The target is a DUF4325 domain-containing protein from Fusobacteriaceae, or possibly one domain of it. Its binding site is mostly helical, with a short strand, and mixes hydrophobic side chains with polar and charged ones.

Target sequence: MTIKIINFIEHGPEVLFNKISENLKKKKNIILDFHSLESLNYGFLEESIGKLLDSYTFEALQFKITFKNVDVGIKEMLAKIIKEKSL

The binder is a nanobody (VHH) that starts as: EVQLVESGGGVVQPGGSLRLSCAASGFPLRFLVMYWYRQAAGIERELIASIDFAGSTGYVDSVKGRFTISRDNSENTMYLQMNSLRAEDTGLYYCAADLIFAGVNLGFYWGQGTLVTVSS

Predicted starting complex, target first:
């Protein structure tokens, strides 16, 4: 299942979170495609992808989700979110 | 931030043993892929052992059967048990860690190194 993040920007982080969660409950592998995004609001990432770590372990997500086309600025935000949520 | 500190290096005779430790701070070790590298004088740093978050290990041929990588997540520490040491094992030993999530390297971290000298 490929989810293009740019298609969820105007719908909000909760819609993206729910879409990812639906596919995880179906035990599907998910590709999160950041194509065309050089930057992204930190709060958007925190409330969509970061929120998954409230319900799923790092290990459970590690091989079910694959990021593609992630710009360096977005990588830095994801790293911060993952470190904060893993404390 | 993730910080790695090696210890346990020293001088040992050929055939001897040493146990290296790598203490991690700033992030839980259980979420990292951990490595040992070594660097002999005049040579590039080389990967010698790895352990992933599931405990699966890998070694280069030159250390297989002699070196054992392990981790203790409750102590936030990785180890390298080195047995049957040889003169060619002399060098600086570095621990390293990969934060890999969802197929993306989100950070790579190095320790400062601990010296192992194998000499008569």
């Amino acid at each position: 299942m490929t989810i293009k993040i740019i298609n969820f920007i105007e719908h909000g982080p909760e819609v993206l979170f729910n879409k990812i969660s639906e596919n995880l409950k179906k035990k599907k592998n998910i590709i999160l495609d950041f194509h065309s995004l050089e930057s992204l609001n930190y709060g958007f990432l925190e409330e969509s992808i970061g929120k998954l770590l409230d319900s799923y372990t790092f290990e459970a997500l590690q091989f079910k989700i694959t990021f593609k086309n992630v710009d360096v600025g977005i990588k830095e935000m994801l790293a911060k979110i993952i470190k904060e949520k893993s404390l | 931030e993730v910080q790695l500190v090696e210890s346990g290096g020293g001088v040992v005779q050929p055939g001897g043993s040493l146990r290296l430790s790598c203490a991690a701070s700033g992030f839980p070790l259980r979420f990292l892929v951990m490595y040992w590298y070594r660097q002999a004088a005049g040579i590039e740093r080389e990967l010698i052992a790895s352990i992933d978050f599931a405990g699966s290990t890998g070694y280069v041929d030159s250390v297989k059967g002699r070196f054992t990588i392990s981790r203790d997540n409750s102590e936030n520490t990785m180890y390298l048990q080195m047995n049957s040491l040889r003169a060619e094992d002399t060098g600086l030993y570095y621990c390293a860690a990969d934060l890999i999530f969802a197929g993306v390297n989100l950070g790579f971290y190095w320790g400062q190194g601990t010296l192992v000298t194998v000499s008569s």

Residues are numbered sequentially along each chain, not by an antibody scheme. Every structure and every shift in binding described here comes from computation, and none has been checked by experiment.

## Position 109: serine

How would Y109->S, in the binder's CDR3, change the interaction with the target? It likely wouldn't, by prediction. Tyrosine only grazes target K83 and serine makes no lasting contact, so there seems little to lose. Y109 stays.

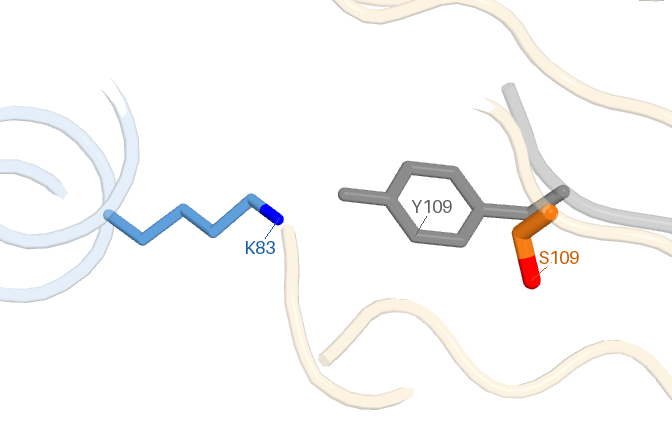
Y109->S beside target K83, with the old side chain gray, the new one orange and the target blue. Dashes in these pictures mark polar contacts in a single prediction; the text follows the consensus of the predictions, so the two can differ.

## Position 107: alanine

How does the G107->A candidate fare compared with the best design so far? It is predicted to fare better. This CDR3 glycine has no stable contact, whereas alanine brushes target A79. The added methyl may fill a little space or stiffen the loop. A107 is carried forward.

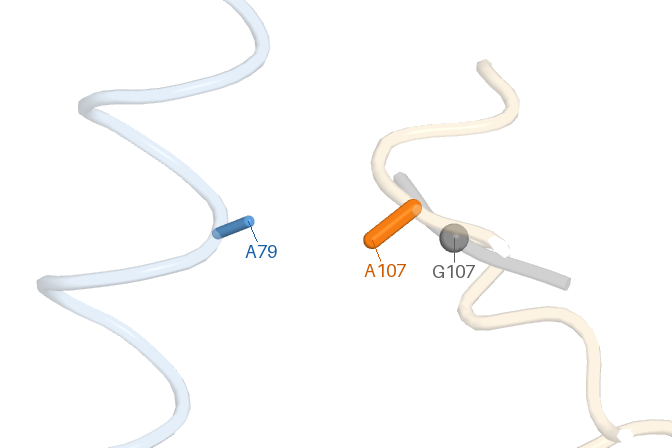
G107->A beside target A79.

## Position 106: lysine

Does L106->K weaken the interaction? Yes, predicted binding is far weaker. In CDR3, leucine rests against target K75, L78 and A79, while the lysine candidate cannot be placed reliably. A positive charge probably suits neither this nonpolar patch nor the target lysine beside it. L106 stays.

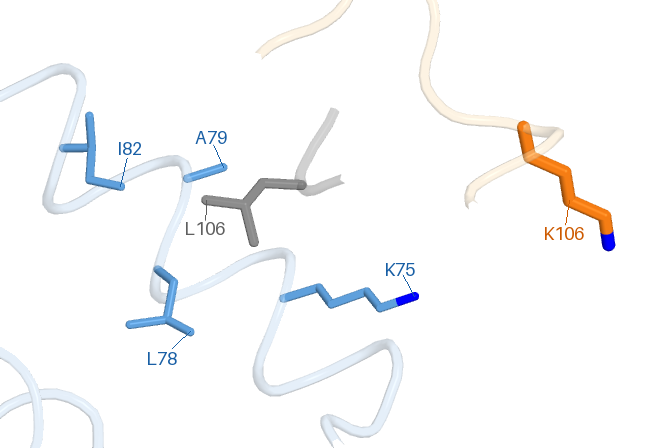
L106->K, overlaid on the earlier design's pose, with target K75, L78, A79 and I82.

## Position 102: tyrosine

Does A102->Y do anything to binding at all? Yes, it is predicted to weaken it greatly. This CDR3 alanine lies along target strand residues I65, T66 and F67, with backbone hydrogen bonds to Q62 and F67. Tyrosine yields no dependable bound structure, perhaps because its ring cannot fit so near the strand. A102 stays.

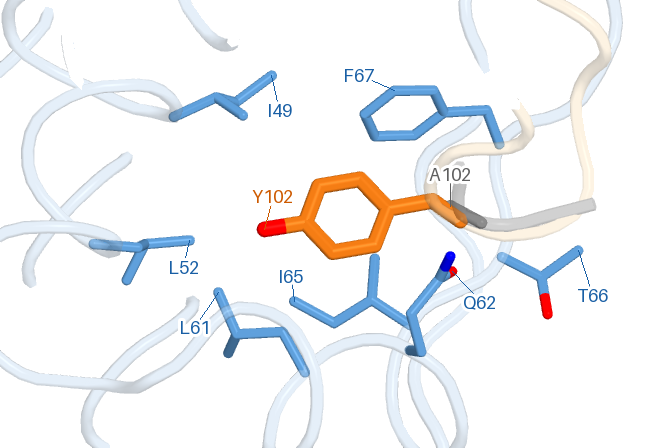
A102->Y amid target residues including Q62, I65, T66 and F67.

## Position 27: asparagine

How would F27->N change the interaction? It would be expected to weaken it. The CDR1 ring presses against target I82, K83 and S86, whereas asparagine only skims K83. Binder L99 also loses target F58, though binder F53 gains packing against target Q62. Lost nonpolar contact is the likely cost, and F27 stays.

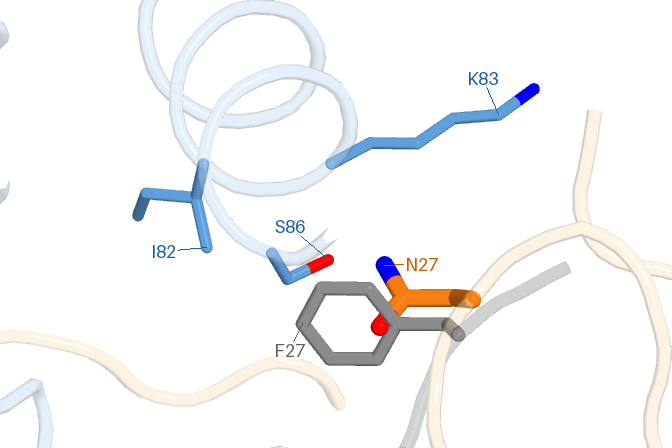
F27->N with target I82, K83 and S86.

## Position 106: isoleucine

How does L106->I compare with the best design so far? It fares worse in the prediction. Leucine meets target K75, L78 and A79; isoleucine keeps the latter two and trades K75 for F67 and I82. Since the two side chains are equal in size and both hydrophobic, shape appears to matter too. Leucine is kept.

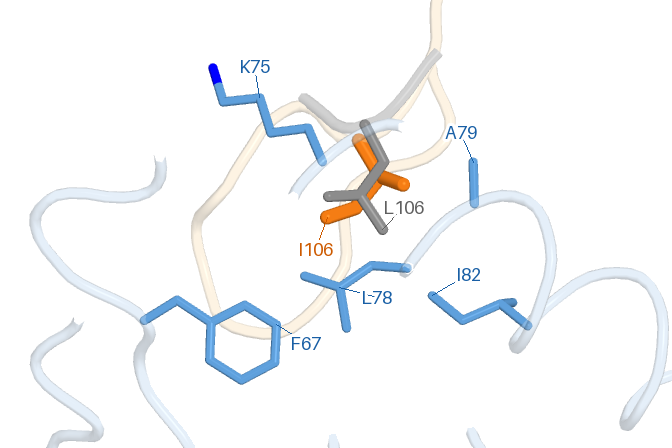
L106->I with target F67, K75, L78, A79 and I82.

## Position 105: tryptophan

Does N105->W weaken the interaction? Yes, the modelled interaction weakens. Both side chains at this CDR3 position only just reach target K75, so the contacts don't explain the loss. The replacement is dropped.

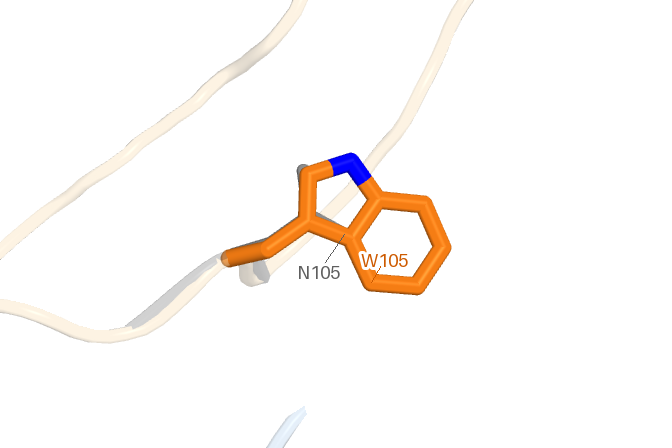
N105->W, with no target residue close enough to draw.

## Position 102: glycine

Does A102->G affect binding at all? Not really, it is predicted to be neutral. Glycine keeps the backbone pairing with target F67 but loses alanine's strand packing and its bond to target Q62, while binder F53 settles against Q62. The pairing may matter more than the methyl. Alanine is kept.

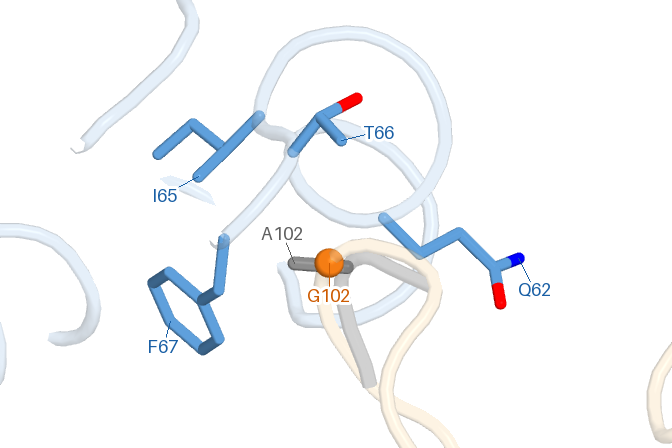
A102->G with target Q62, I65, T66 and F67.

## Position 53: asparagine

How would F53->N, in CDR2, change the interaction? Computed binding would stay about the same. The ring's faint contact with target Q62 disappears, as do the backbone hydrogen bonds from binder I100 and A102 to Q62, which suggests that these contribute little. F53 stays.

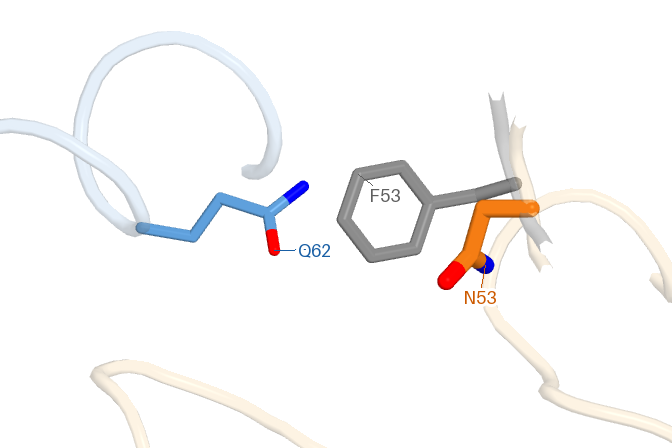
F53->N beside target Q62.

## Position 106: tyrosine

How does the L106->Y candidate fare against the target? It is predicted to fare far worse than the best design so far. Leucine fits against target K75, L78 and A79, but no trustworthy binding arrangement emerges with tyrosine. Its hydroxyl-bearing ring may be too large or too polar here. L106 remains.

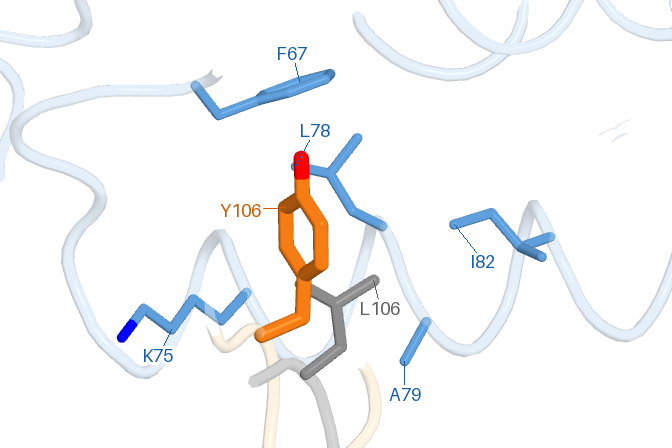
L106->Y with target F67, K75, L78, A79 and I82.

## Position 100: valine

Does I100->V weaken the interaction? No, the predicted interaction is essentially unaffected. Valine preserves this CDR3 residue's backbone hydrogen bond to target Q62 and, like isoleucine, is branched and hydrophobic. I100 stays.

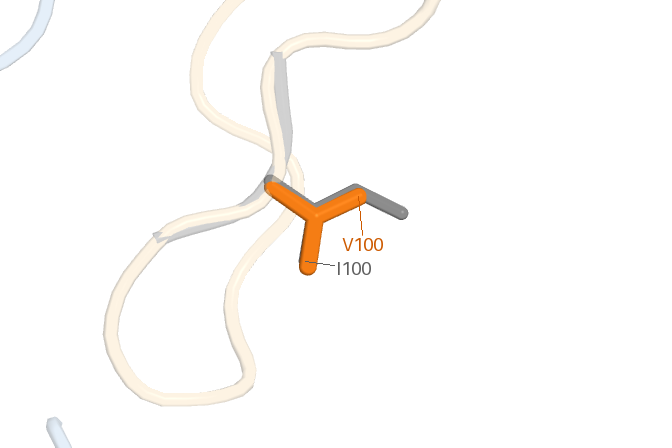
I100->V, with no target residue near enough to show.

## Position 101: histidine

Does F101->H do anything to binding? Yes, computed binding falls sharply. This CDR3 phenylalanine nestles among target F58, L61, Q62, F67 and I82, while the histidine candidate has no reliable placement. A smaller, more polar ring probably suits this largely hydrophobic pocket poorly. F101 stays.

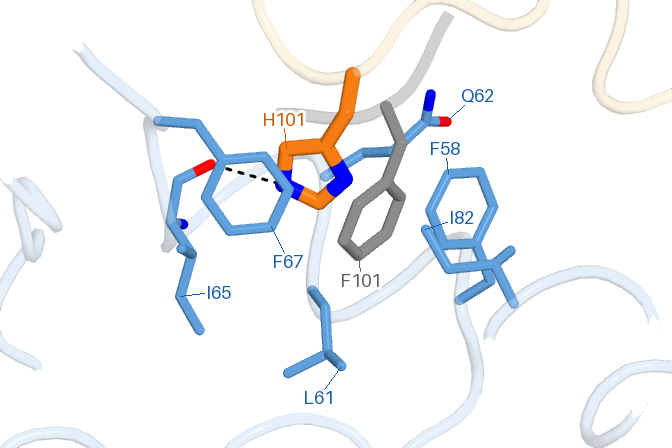
F101->H with target F58, L61, Q62, I65, F67 and I82.

## Position 53: leucine

How would F53->L change the interaction? No real change is predicted. Leucine, like phenylalanine, only grazes target Q62. The backbone bonds from binder I100 and A102 to Q62 again vanish without evident cost. Phenylalanine is kept.

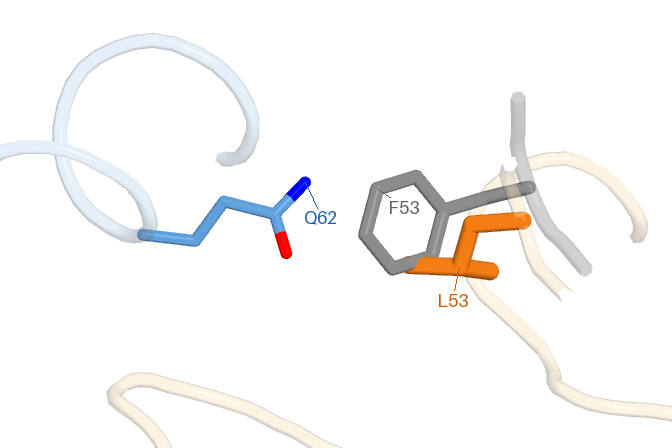
F53->L beside target Q62.

## Position 31: arginine

How does F31->R, in CDR1, compare with the best design so far? It fares better in the prediction. Arginine retains the ring's packing against target F58 and E59, adding a salt bridge to E59 and a hydrogen bond to the backbone of target S86. Binder Y109 also gains a hydrogen bond to target K83. These polar links plausibly explain the gain, and R31 joins A107.

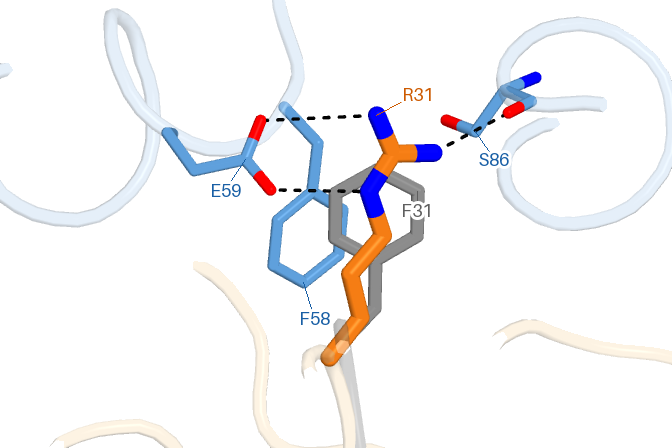
F31->R with target F58, E59 and S86.

## Position 100: serine

Does I100->S weaken the interaction? Yes, it is expected to. The backbone bond to target Q62 gives way to glancing contacts with target F58 and Q62, although binder R31 and L99 gain packing against target S86 and K83, respectively. Other candidates lose that bond harmlessly and valine is tolerated here, so a branched hydrophobic side chain may support the loop's shape. I100 remains.

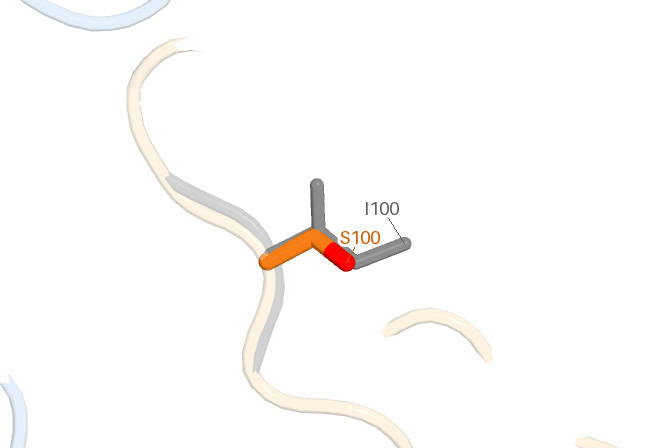
I100->S, with no target residue close enough to draw.

## Position 105: serine

Does N105->S affect binding at all? Yes, it strengthens predicted binding. Serine, like asparagine, only brushes target K75, but neighboring binder L106 now reaches target F67. The smaller side chain may let the loop sit more snugly. S105 is carried forward with R31 and A107.

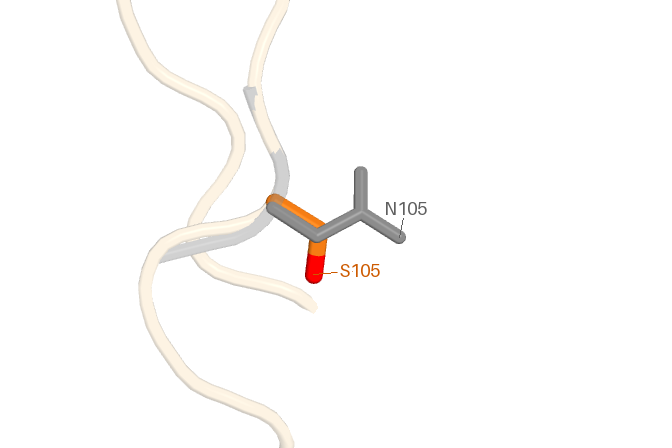
N105->S, with no target residue near enough to show.

## Position 105: phenylalanine

How would S105->F change the interaction? It would weaken it greatly, by prediction. Contact with target K75 stays marginal, and binder L106 loses target F67. Binder I100 and A102 regain backbone bonds to target Q62, evidently without compensating. Bulk here may shift the loop, and S105 stays.

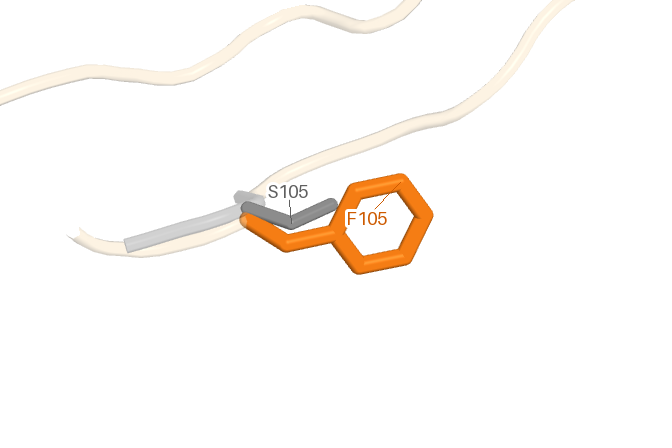
S105->F, with no target residue close enough to draw.

## Position 105: glutamine

How does the S105->Q candidate fare compared with the best design so far? It is predicted to fare worse. Glutamine skims target K75 as serine does, and binder L106 again loses target F67. Since glutamine is also polar, small size seems the likelier source of serine's advantage. Serine is kept.

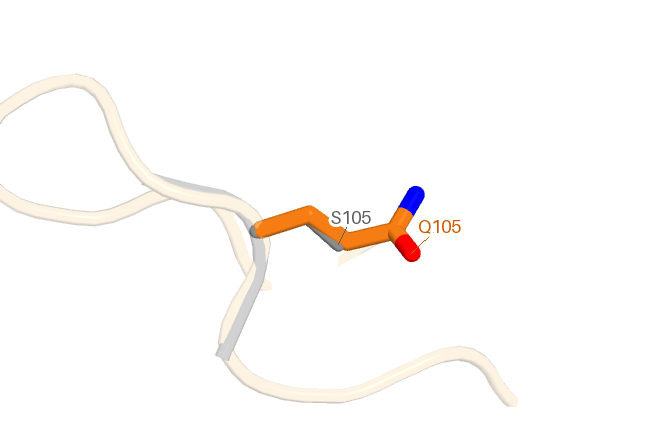
S105->Q, with no target residue near enough to show.

## The resulting design

The best design overall combines F31->R, N105->S and G107->A. It is predicted to bind far better than the starting nanobody, and its interface is modelled with confidence.

Final sequence: EVQLVESGGGVVQPGGSLRLSCAASGFPLRRLVMYWYRQAAGIERELIASIDFAGSTGYVDSVKGRFTISRDNSENTMYLQMNSLRAEDTGLYYCAADLIFAGVSLAFYWGQGTLVTVSS

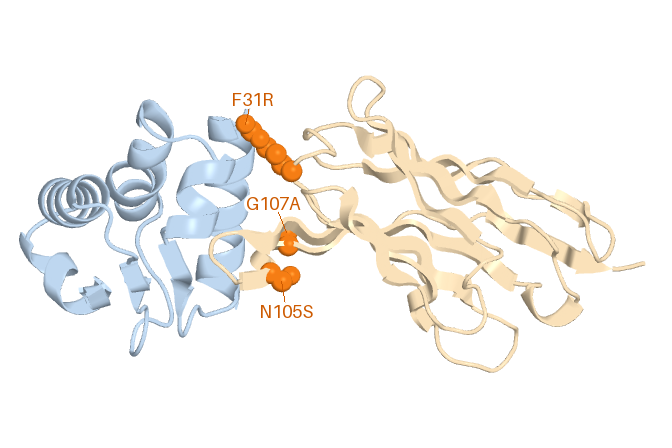
The whole final complex, with the target pale blue, the binder pale orange and the side chains that differ from the start as orange spheres.

## What this target wants

The predictions favor a hydrophobic CDR3 at the heart of the interface: binder F101 in the pocket lined by target F58, L61, F67 and I82, and binder L106 against target F67, K75, L78 and A79. Alanine or glycine at binder position 102 allows backbone pairing with target F67. Binder L99 and V104 add packing, though neither is varied. The loop also does best with serine at 105, alanine over glycine at 107, and isoleucine or valine at 100.

In CDR1, the predictions favor phenylalanine over asparagine at 27, and arginine at 31 to pair with target E59. In the final model, binder R30 also forms a salt bridge with E59, while binder E1 and Y109 engage target K83. Binder positions 53 and 109 tolerate the replacements tried, although 109 is varied only before its hydrogen bond appears.

The predictions disfavor histidine at binder position 101, tyrosine at 102, serine at 100, larger side chains at 105, and lysine, tyrosine or even isoleucine at 106.